# Loop swaps in a nanobody directed at a carboxymuconolactone decarboxylase family protein

The starting design is a nanobody (VHH) that the prediction cannot place reliably on its target, a carboxymuconolactone decarboxylase family protein from a Gammaproteobacteria bacterium. All structures and effects described here are computed, not measured in an experiment.

Target sequence: MSWIDATQAPTALEAALAHRPELLARYRAFYGSFWADGLVPRRVLELCRLRVAAIHDCESEWLLRDAEVNLDADEQERLRAGEVEGFTGPERAALALAEQIPYGHHQVTDAQVEVATAAFGEPACVSLLTALAFFDVTCRLRLGLDLPAEPGVLDAPPLSNGALA

Starting nanobody: QVQLQESGGGLVQAGGSLRLSCAASGTINEDNGSGWYRQAPGKERELVAGIVSPSYTNYADSVKGRFTISRDNAKNTVYLQMNSLKPEDTAVYYCAVAEFSSEYVFYFDRYWGQGTQVTVSS

This is the structural model for those sequences.
Amino acid sequence: MSWIDATQAPTALEAALAHRPELLARYRAFYGSFWADGLVPRRVLELCRLRVAAIHDCESEWLLRDAEVNLDADEQERLRAGEVEGFTGPERAALALAEQIPYGHHQVTDAQVEVATAAFGEPACVSLLTALAFFDVTCRLRLGLDLPAEPGVLDAPPLSNGALA
Amino acid sequence: QVQLQESGGGLVQAGGSLRLSCAASGTINEDNGSGWYRQAPGKERELVAGIVSPSYTNYADSVKGRFTISRDNAKNTVYLQMNSLKPEDTAVYYCAVAEFSSEYVFYFDRYWGQGTQVTVSS
């Protein structure tokens, strides 16, 4: 933990990555860009992250929450169960991609990519697919490292200032 | 079936401004995607700006900081405010709405307006 900014409360995953400080720095830059650059709506990222965590049964990822996204108990229950009723059309398009990524890229169809592109545009769709793959990675790392499952704040930066929004 | 009618195009000198409007015959809200595309002669249609919610918009890099998309759900209307126009912005501008199926997540309908010409003279 000696290389982590003392003003930030690291997650268990960041604490583990701190054994490789240069890796942690690259992880923060890469993962943080999905949240900070505003290409994919932050709420959409959080919905998808939680759905991927639920698919993996990854409680250590599931118990974390983004500081800026508010989800009620009913929304959380639906995400846990894989029920998309009640989410908007764009949100359902993103969640459909989230359902496929943990099971392998061959199950993501051209039609699913086209729906997500219609909802968010091509640059955002590329970012969303990349983020989904990384949510899968973080779940696998947390499970593989047997990280503790405790409620906490997600290690994602706030949305960048108005120049990026 | 959503019908879209654009207005507000025309001829303007470089550095000028135009405001495009797109009136829809059906509901436009957070449950669908709305946006503006443009097509210059000999080029493919490209996304200019999209809006999902008041707090989520996206822009092509070439127009970021100069164009602003907005939506009035009560009027079922999408707007594109175009400032600091350049000759490179000359194109036919199309309003588009994407309607996402509630039953079939692999399916969407996209509706286009007829287009409105924007010509920016140097």

Residues are numbered sequentially along each chain, not by an antibody scheme. Every swap is in the binder, and each variant is built from and compared with the best design so far.

## The three CDR loops

E30->T in CDR1 with V105->W in CDR3 is predicted to bind worse than the start. Removing a charge and adding a large ring leaves the placement uncertain, so no contact explains the drop.

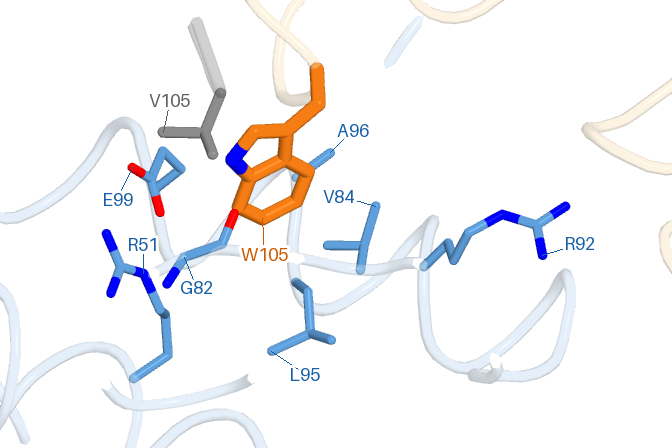
V105->W near target R92, L95 and A96, with the old binder overlaid on the new pose, the old side chain gray, the new one orange and target residues blue. Each close-up shows one of several predicted models, with close polar atoms joined by dashes; a bond that most other predictions lack is treated as absent in the text.

S101->Y in CDR3 also comes out behind in the prediction. A bulky aromatic replaces a small polar side chain, again without a dependable pose to interpret.

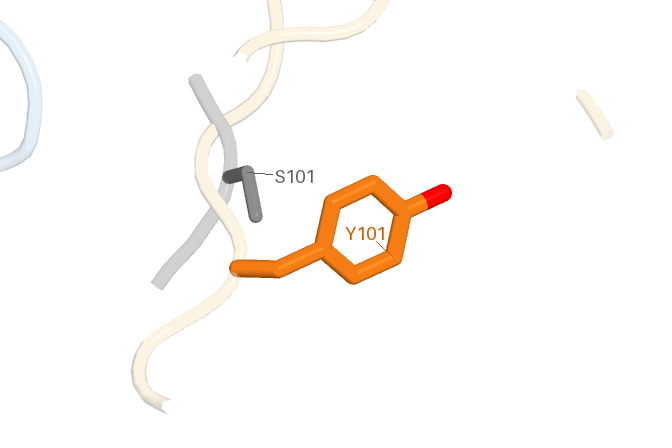
S101->Y, with no target residue close enough to draw.

The CDR3 pair F106->R and F108->V is less likely to bind, by the model. Two rings are lost together, and the binder still has no defined site.

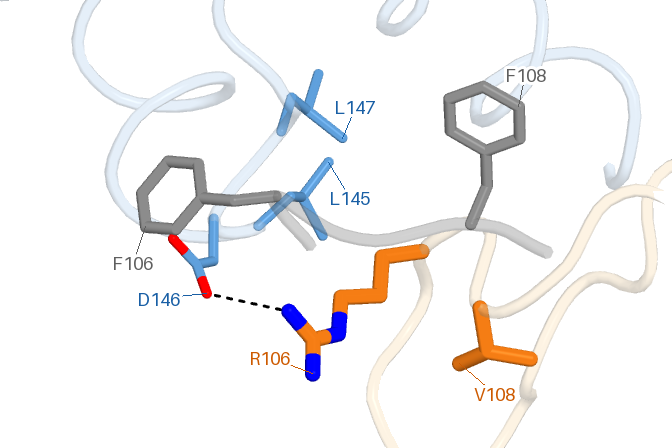
F106->R and F108->V near target L145, D146 and L147, with the old binder overlaid on the new pose.

Y56->Q in CDR2, with S102->D and F108->D in CDR3, is predicted to bind worse. The loops become more polar and acidic, but the placement remains too doubtful to suggest a cause.

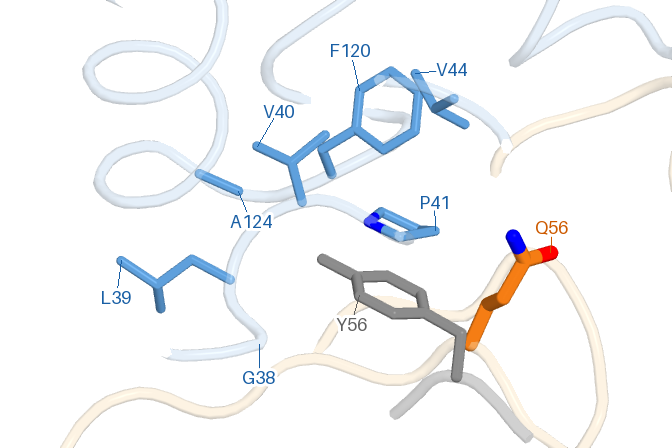
Y56->Q near target L39, V40, P41 and F120.

V52->I and T57->S, both in CDR2, come out ahead in the prediction and are carried forward. The binder now has a credible pose, with I52 against target P90 and F120 and S57 just grazing target L164. Isoleucine's extra carbon may fill this nonpolar spot better, although the two swaps are not tested separately.

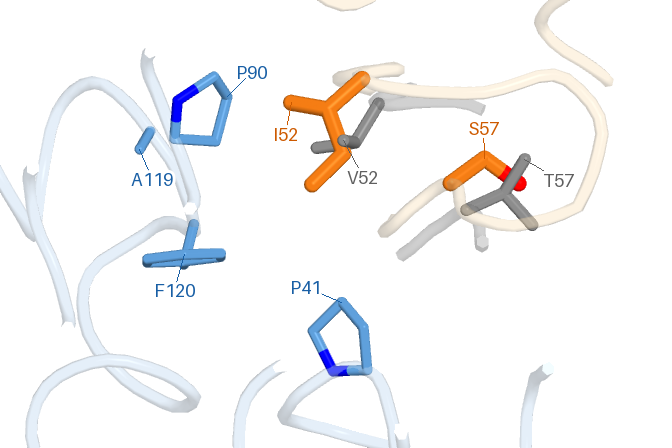
V52->I and T57->S with target P41, P90, A119 and F120.

## Binder position 100 and the surrounding loops

F100->M in CDR3 is predicted to bind far worse. Binder F100 lies against target G89, P90, V115, A118 and A119, and its backbone hydrogen-bonds to target R92. With methionine, no reliable pose remains. Since this is the only swap, hydrophobicity alone appears insufficient here, and the flat, rigid ring probably matters.

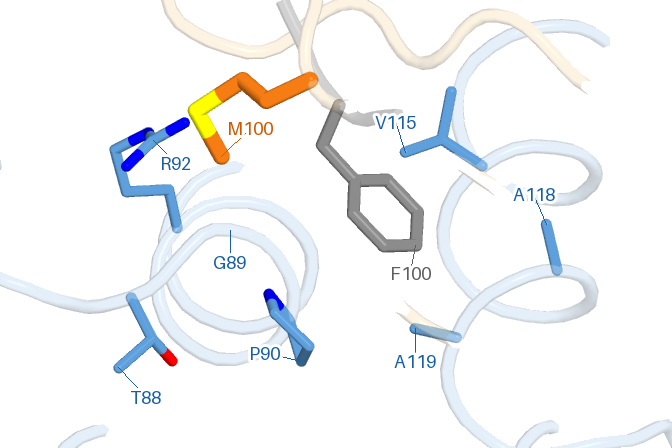
F100->M near target G89, P90, V115 and A119, overlaid on the earlier pose.

A variant with D31->V in CDR1, S55->I in CDR2 and F108->M in CDR3 falls far behind in the prediction. Binder D31 forms a salt bridge with target R92 and a hydrogen bond to the target G89 backbone, neither possible for a valine side chain. Binder F108 covers target E114, V115 and A118, while S55 has no consistent partner. The variant has no clear placement, and the loss of either D31 or F108 could be responsible.

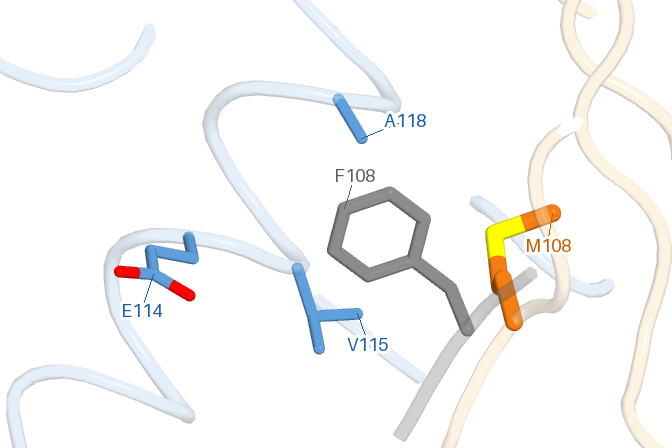
F108->M near target E114, V115 and A118, overlaid on the earlier pose.

S57->V, F100->W and F108->K together are much less likely to bind, by the model, and the pose becomes uncertain. Binder S57 contributes little contact, so the ring positions are the likelier cause. Tryptophan may be too large for the F100 site, and lysine puts a charge where F108 meets target V115 and A118.

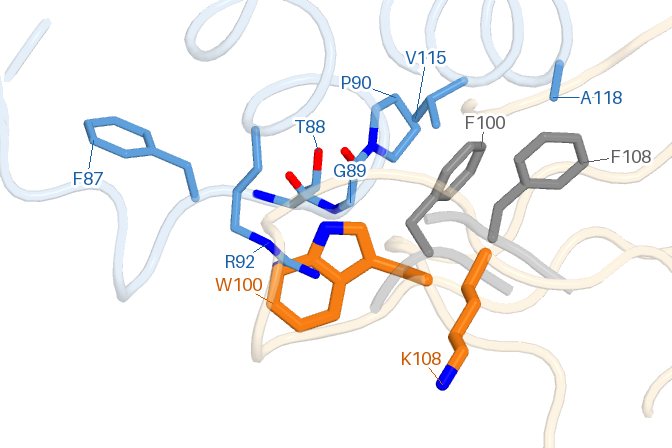
F100->W and F108->K near target P90, R92, V115 and A118, overlaid on the earlier pose.

E30->L with F100->V is predicted to bind far worse and cannot be placed with confidence. Binder E30 only brushes target T88, G89 and P90. The more plausible problem is that valine is too short to cover the surface under F100.

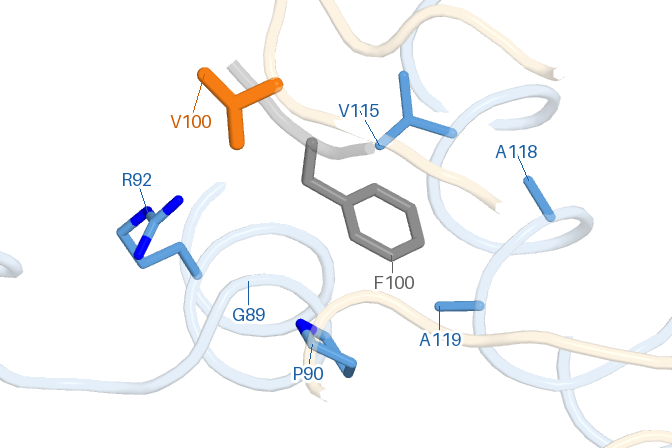
F100->V near target G89, P90, V115 and A119, overlaid on the earlier pose.

Combining D31->N, I52->Y and F100->Q also comes out far behind in the prediction, with no settled pose. Asparagine lacks the charge that pairs with target R92, tyrosine adds bulk beside target P90 and F120, and glutamine brings an amide to a nonpolar patch. Any of these could account for the result.

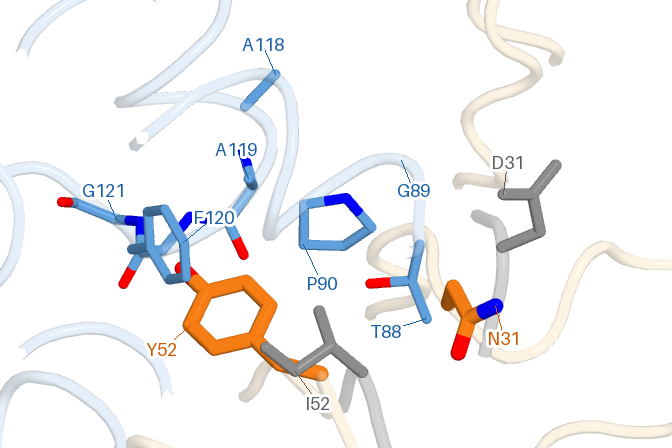
I52->Y and D31->N near target G89, P90, A119 and F120, overlaid on the earlier pose.

## CDR3 and the target helices

F106->D is predicted to bind better and joins the best design so far. The phenylalanine rests on target A96 and Q112, whereas the aspartate touches target A111. Binder V105 gains contact with target Q112, and binder I52 with target A119. No salt bridge appears, so the benefit may come from removing a bulky ring and letting the loops settle.

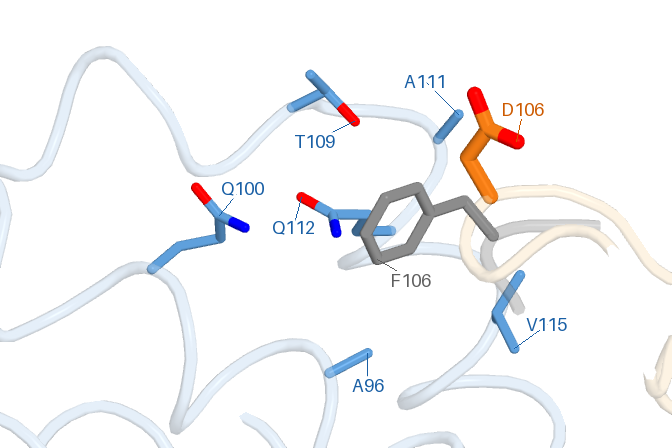
F106->D with target A96, A111, Q112 and V115.

I52->R, F100->Y and Y107->F give a variant that is far less likely to bind, by the model, and lacks a trustworthy pose. Binder Y107 makes only marginal contact with target V115. The other swaps add polar groups to nonpolar sites: a charge beside target P90, A119 and F120, and a hydroxyl on the ring at 100. Their effects cannot be separated.

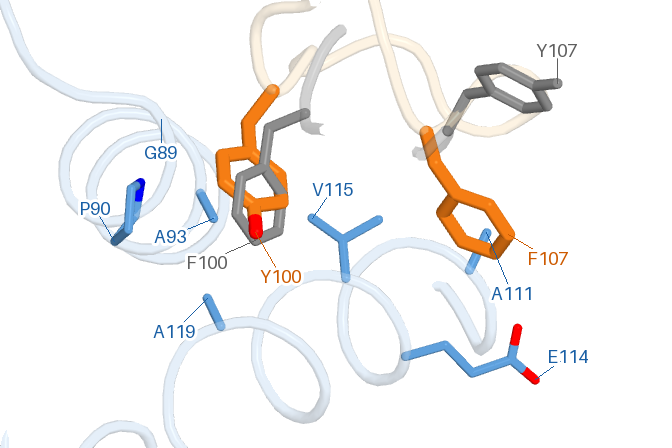
F100->Y and Y107->F near target G89, P90, V115 and A119.

## CDR1, CDR2 and their CDR3 neighbors

G33->T in CDR1, Y56->F in CDR2 and E99->R in CDR3 come out about level in the prediction and are not kept. Where glycine has no lasting contact, T33 meets target A119 and hydrogen-bonds to the target A118 backbone, while binder I52 loses A119. Binder F56 gives up tyrosine's hydrogen bond to the target L39 backbone, but stays against L39, V40 and P41 and adds G38 and L164. Position 99 engages the target with neither charge. The gains and losses may cancel.

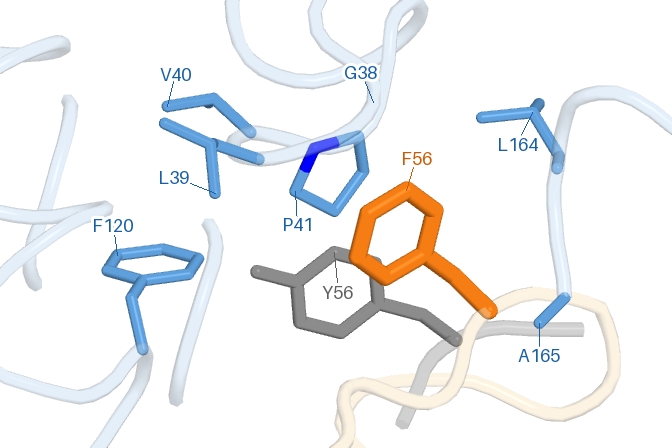
Y56->F with target G38, L39, V40, P41 and L164.

Y56->F with V105->P is predicted to bind about as well as the best design so far, which stands. F56 again trades the hydrogen bond for contact with target G38. Proline keeps valine's contact with target A96 but not Q112, and binder I52 shifts from target P90 and A119 toward P41. The hydroxyl at 56 appears dispensable.

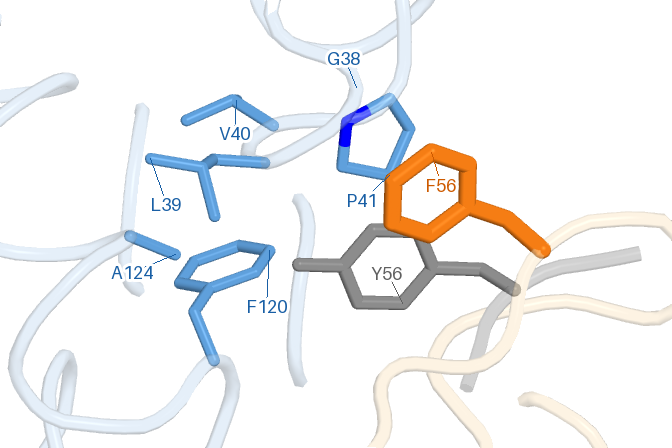
Y56->F with target G38, L39, V40 and P41.

N58->Q in CDR2 with F100->L is predicted to bind far worse, leaving no dependable placement. Binder N58 hydrogen-bonds to the target F120 backbone, a geometry that the longer glutamine may miss. Leucine, like methionine, is nonpolar but lacks the ring, which could suffice to explain the drop.

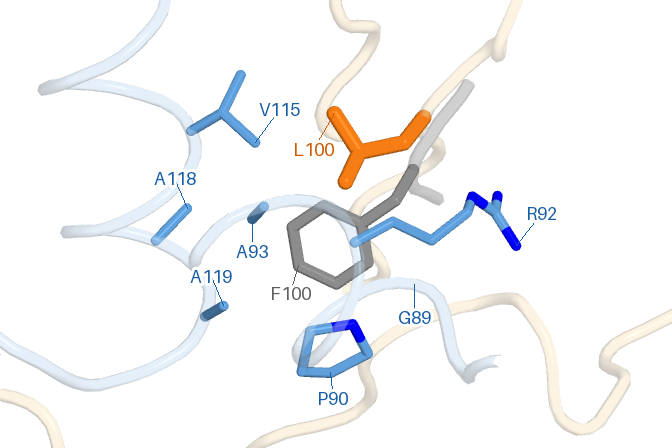
F100->L near target G89, P90, V115 and A119.

E30->R, I52->L and V105->R land far behind in the prediction, and the pose is again in doubt. One arginine reverses a charge at the edge of the site, and the other replaces a small side chain against target A96 and Q112. Both may be repelled by nearby target R92. Leucine also branches differently from isoleucine, which could spoil the fit at target P90, A119 and F120.

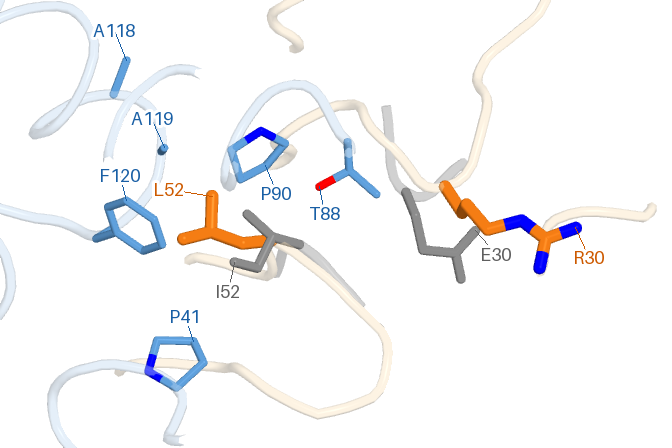
I52->L and E30->R near target T88, P90, A119 and F120, overlaid on the earlier pose.

G33->T and Y56->F, with A98->V in CDR3, are more likely to bind, by the model, and all are carried forward. Binder T33 now lies against target P90 and A119, and F56 covers target G38 through P41, again without tyrosine's hydrogen bond. Binder I52 loses target A119, and binder F100 loses target A118. The same first two swaps make no difference alongside E99->R, which suggests that V98 helps or R99 hinders. The contacts do not settle this, as V98, like alanine, only skims target A118.

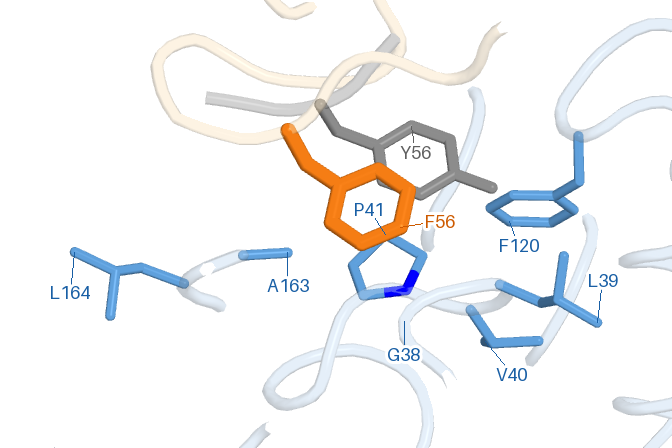
Y56->F with target G38, L39, V40, P41 and F120.

T33->D is predicted to bind worse. Aspartate retains contact with target A119 but loses P90. Threonine's methyl group probably suits these nonpolar residues better than a carboxylate with no charged partner.

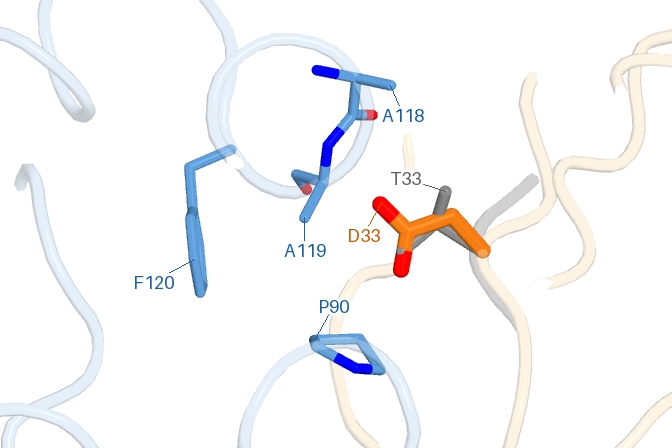
T33->D with target P90, A118, A119 and F120.

## The whole interface

The best design overall carries G33->T, V52->I, Y56->F, T57->S, A98->V and F106->D. It is predicted to bind far better than the start, although confidence in its interface is only moderate.

Final nanobody: QVQLQESGGGLVQAGGSLRLSCAASGTINEDNTSGWYRQAPGKERELVAGIISPSFSNYADSVKGRFTISRDNAKNTVYLQMNSLKPEDTAVYYCAVVEFSSEYVDYFDRYWGQGTQVTVSS

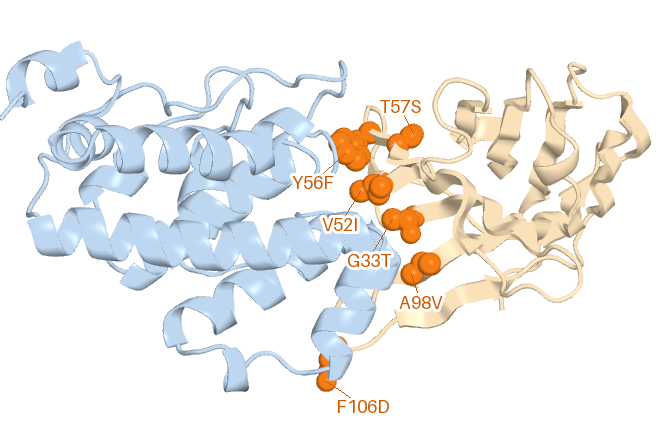
The final complex, with the target pale blue, the binder pale orange and side chains that differ from the start as orange spheres.

The predictions favor a binder that closely fits the nonpolar surface around target P90, V115, A119 and F120. Phenylalanine at binder position 100 has the strongest support: every variant replacing it falls far behind, though only methionine is tested alone. Around it, the favored residues are T33 against target P90 and A119, I52 against P90 and F120, an aromatic ring at 56 over G38 through P41, and F108 over E114, V115 and A118. The evidence for 52, 56 and 108 comes from combined swaps.

Polar contacts border this patch. Binder D31 pairs with target R92 and the G89 backbone, the binder S101 backbone also bonds to R92, and binder N58 bonds to the target F120 backbone. Near target A96 and A111, the model favors compact side chains, with valine or proline at 105 and aspartate over phenylalanine at 106. It argues against replacing F100 or placing an acid at 33 and, less certainly, against removing the charge at 31 or putting bulky or charged side chains at 52 and 105.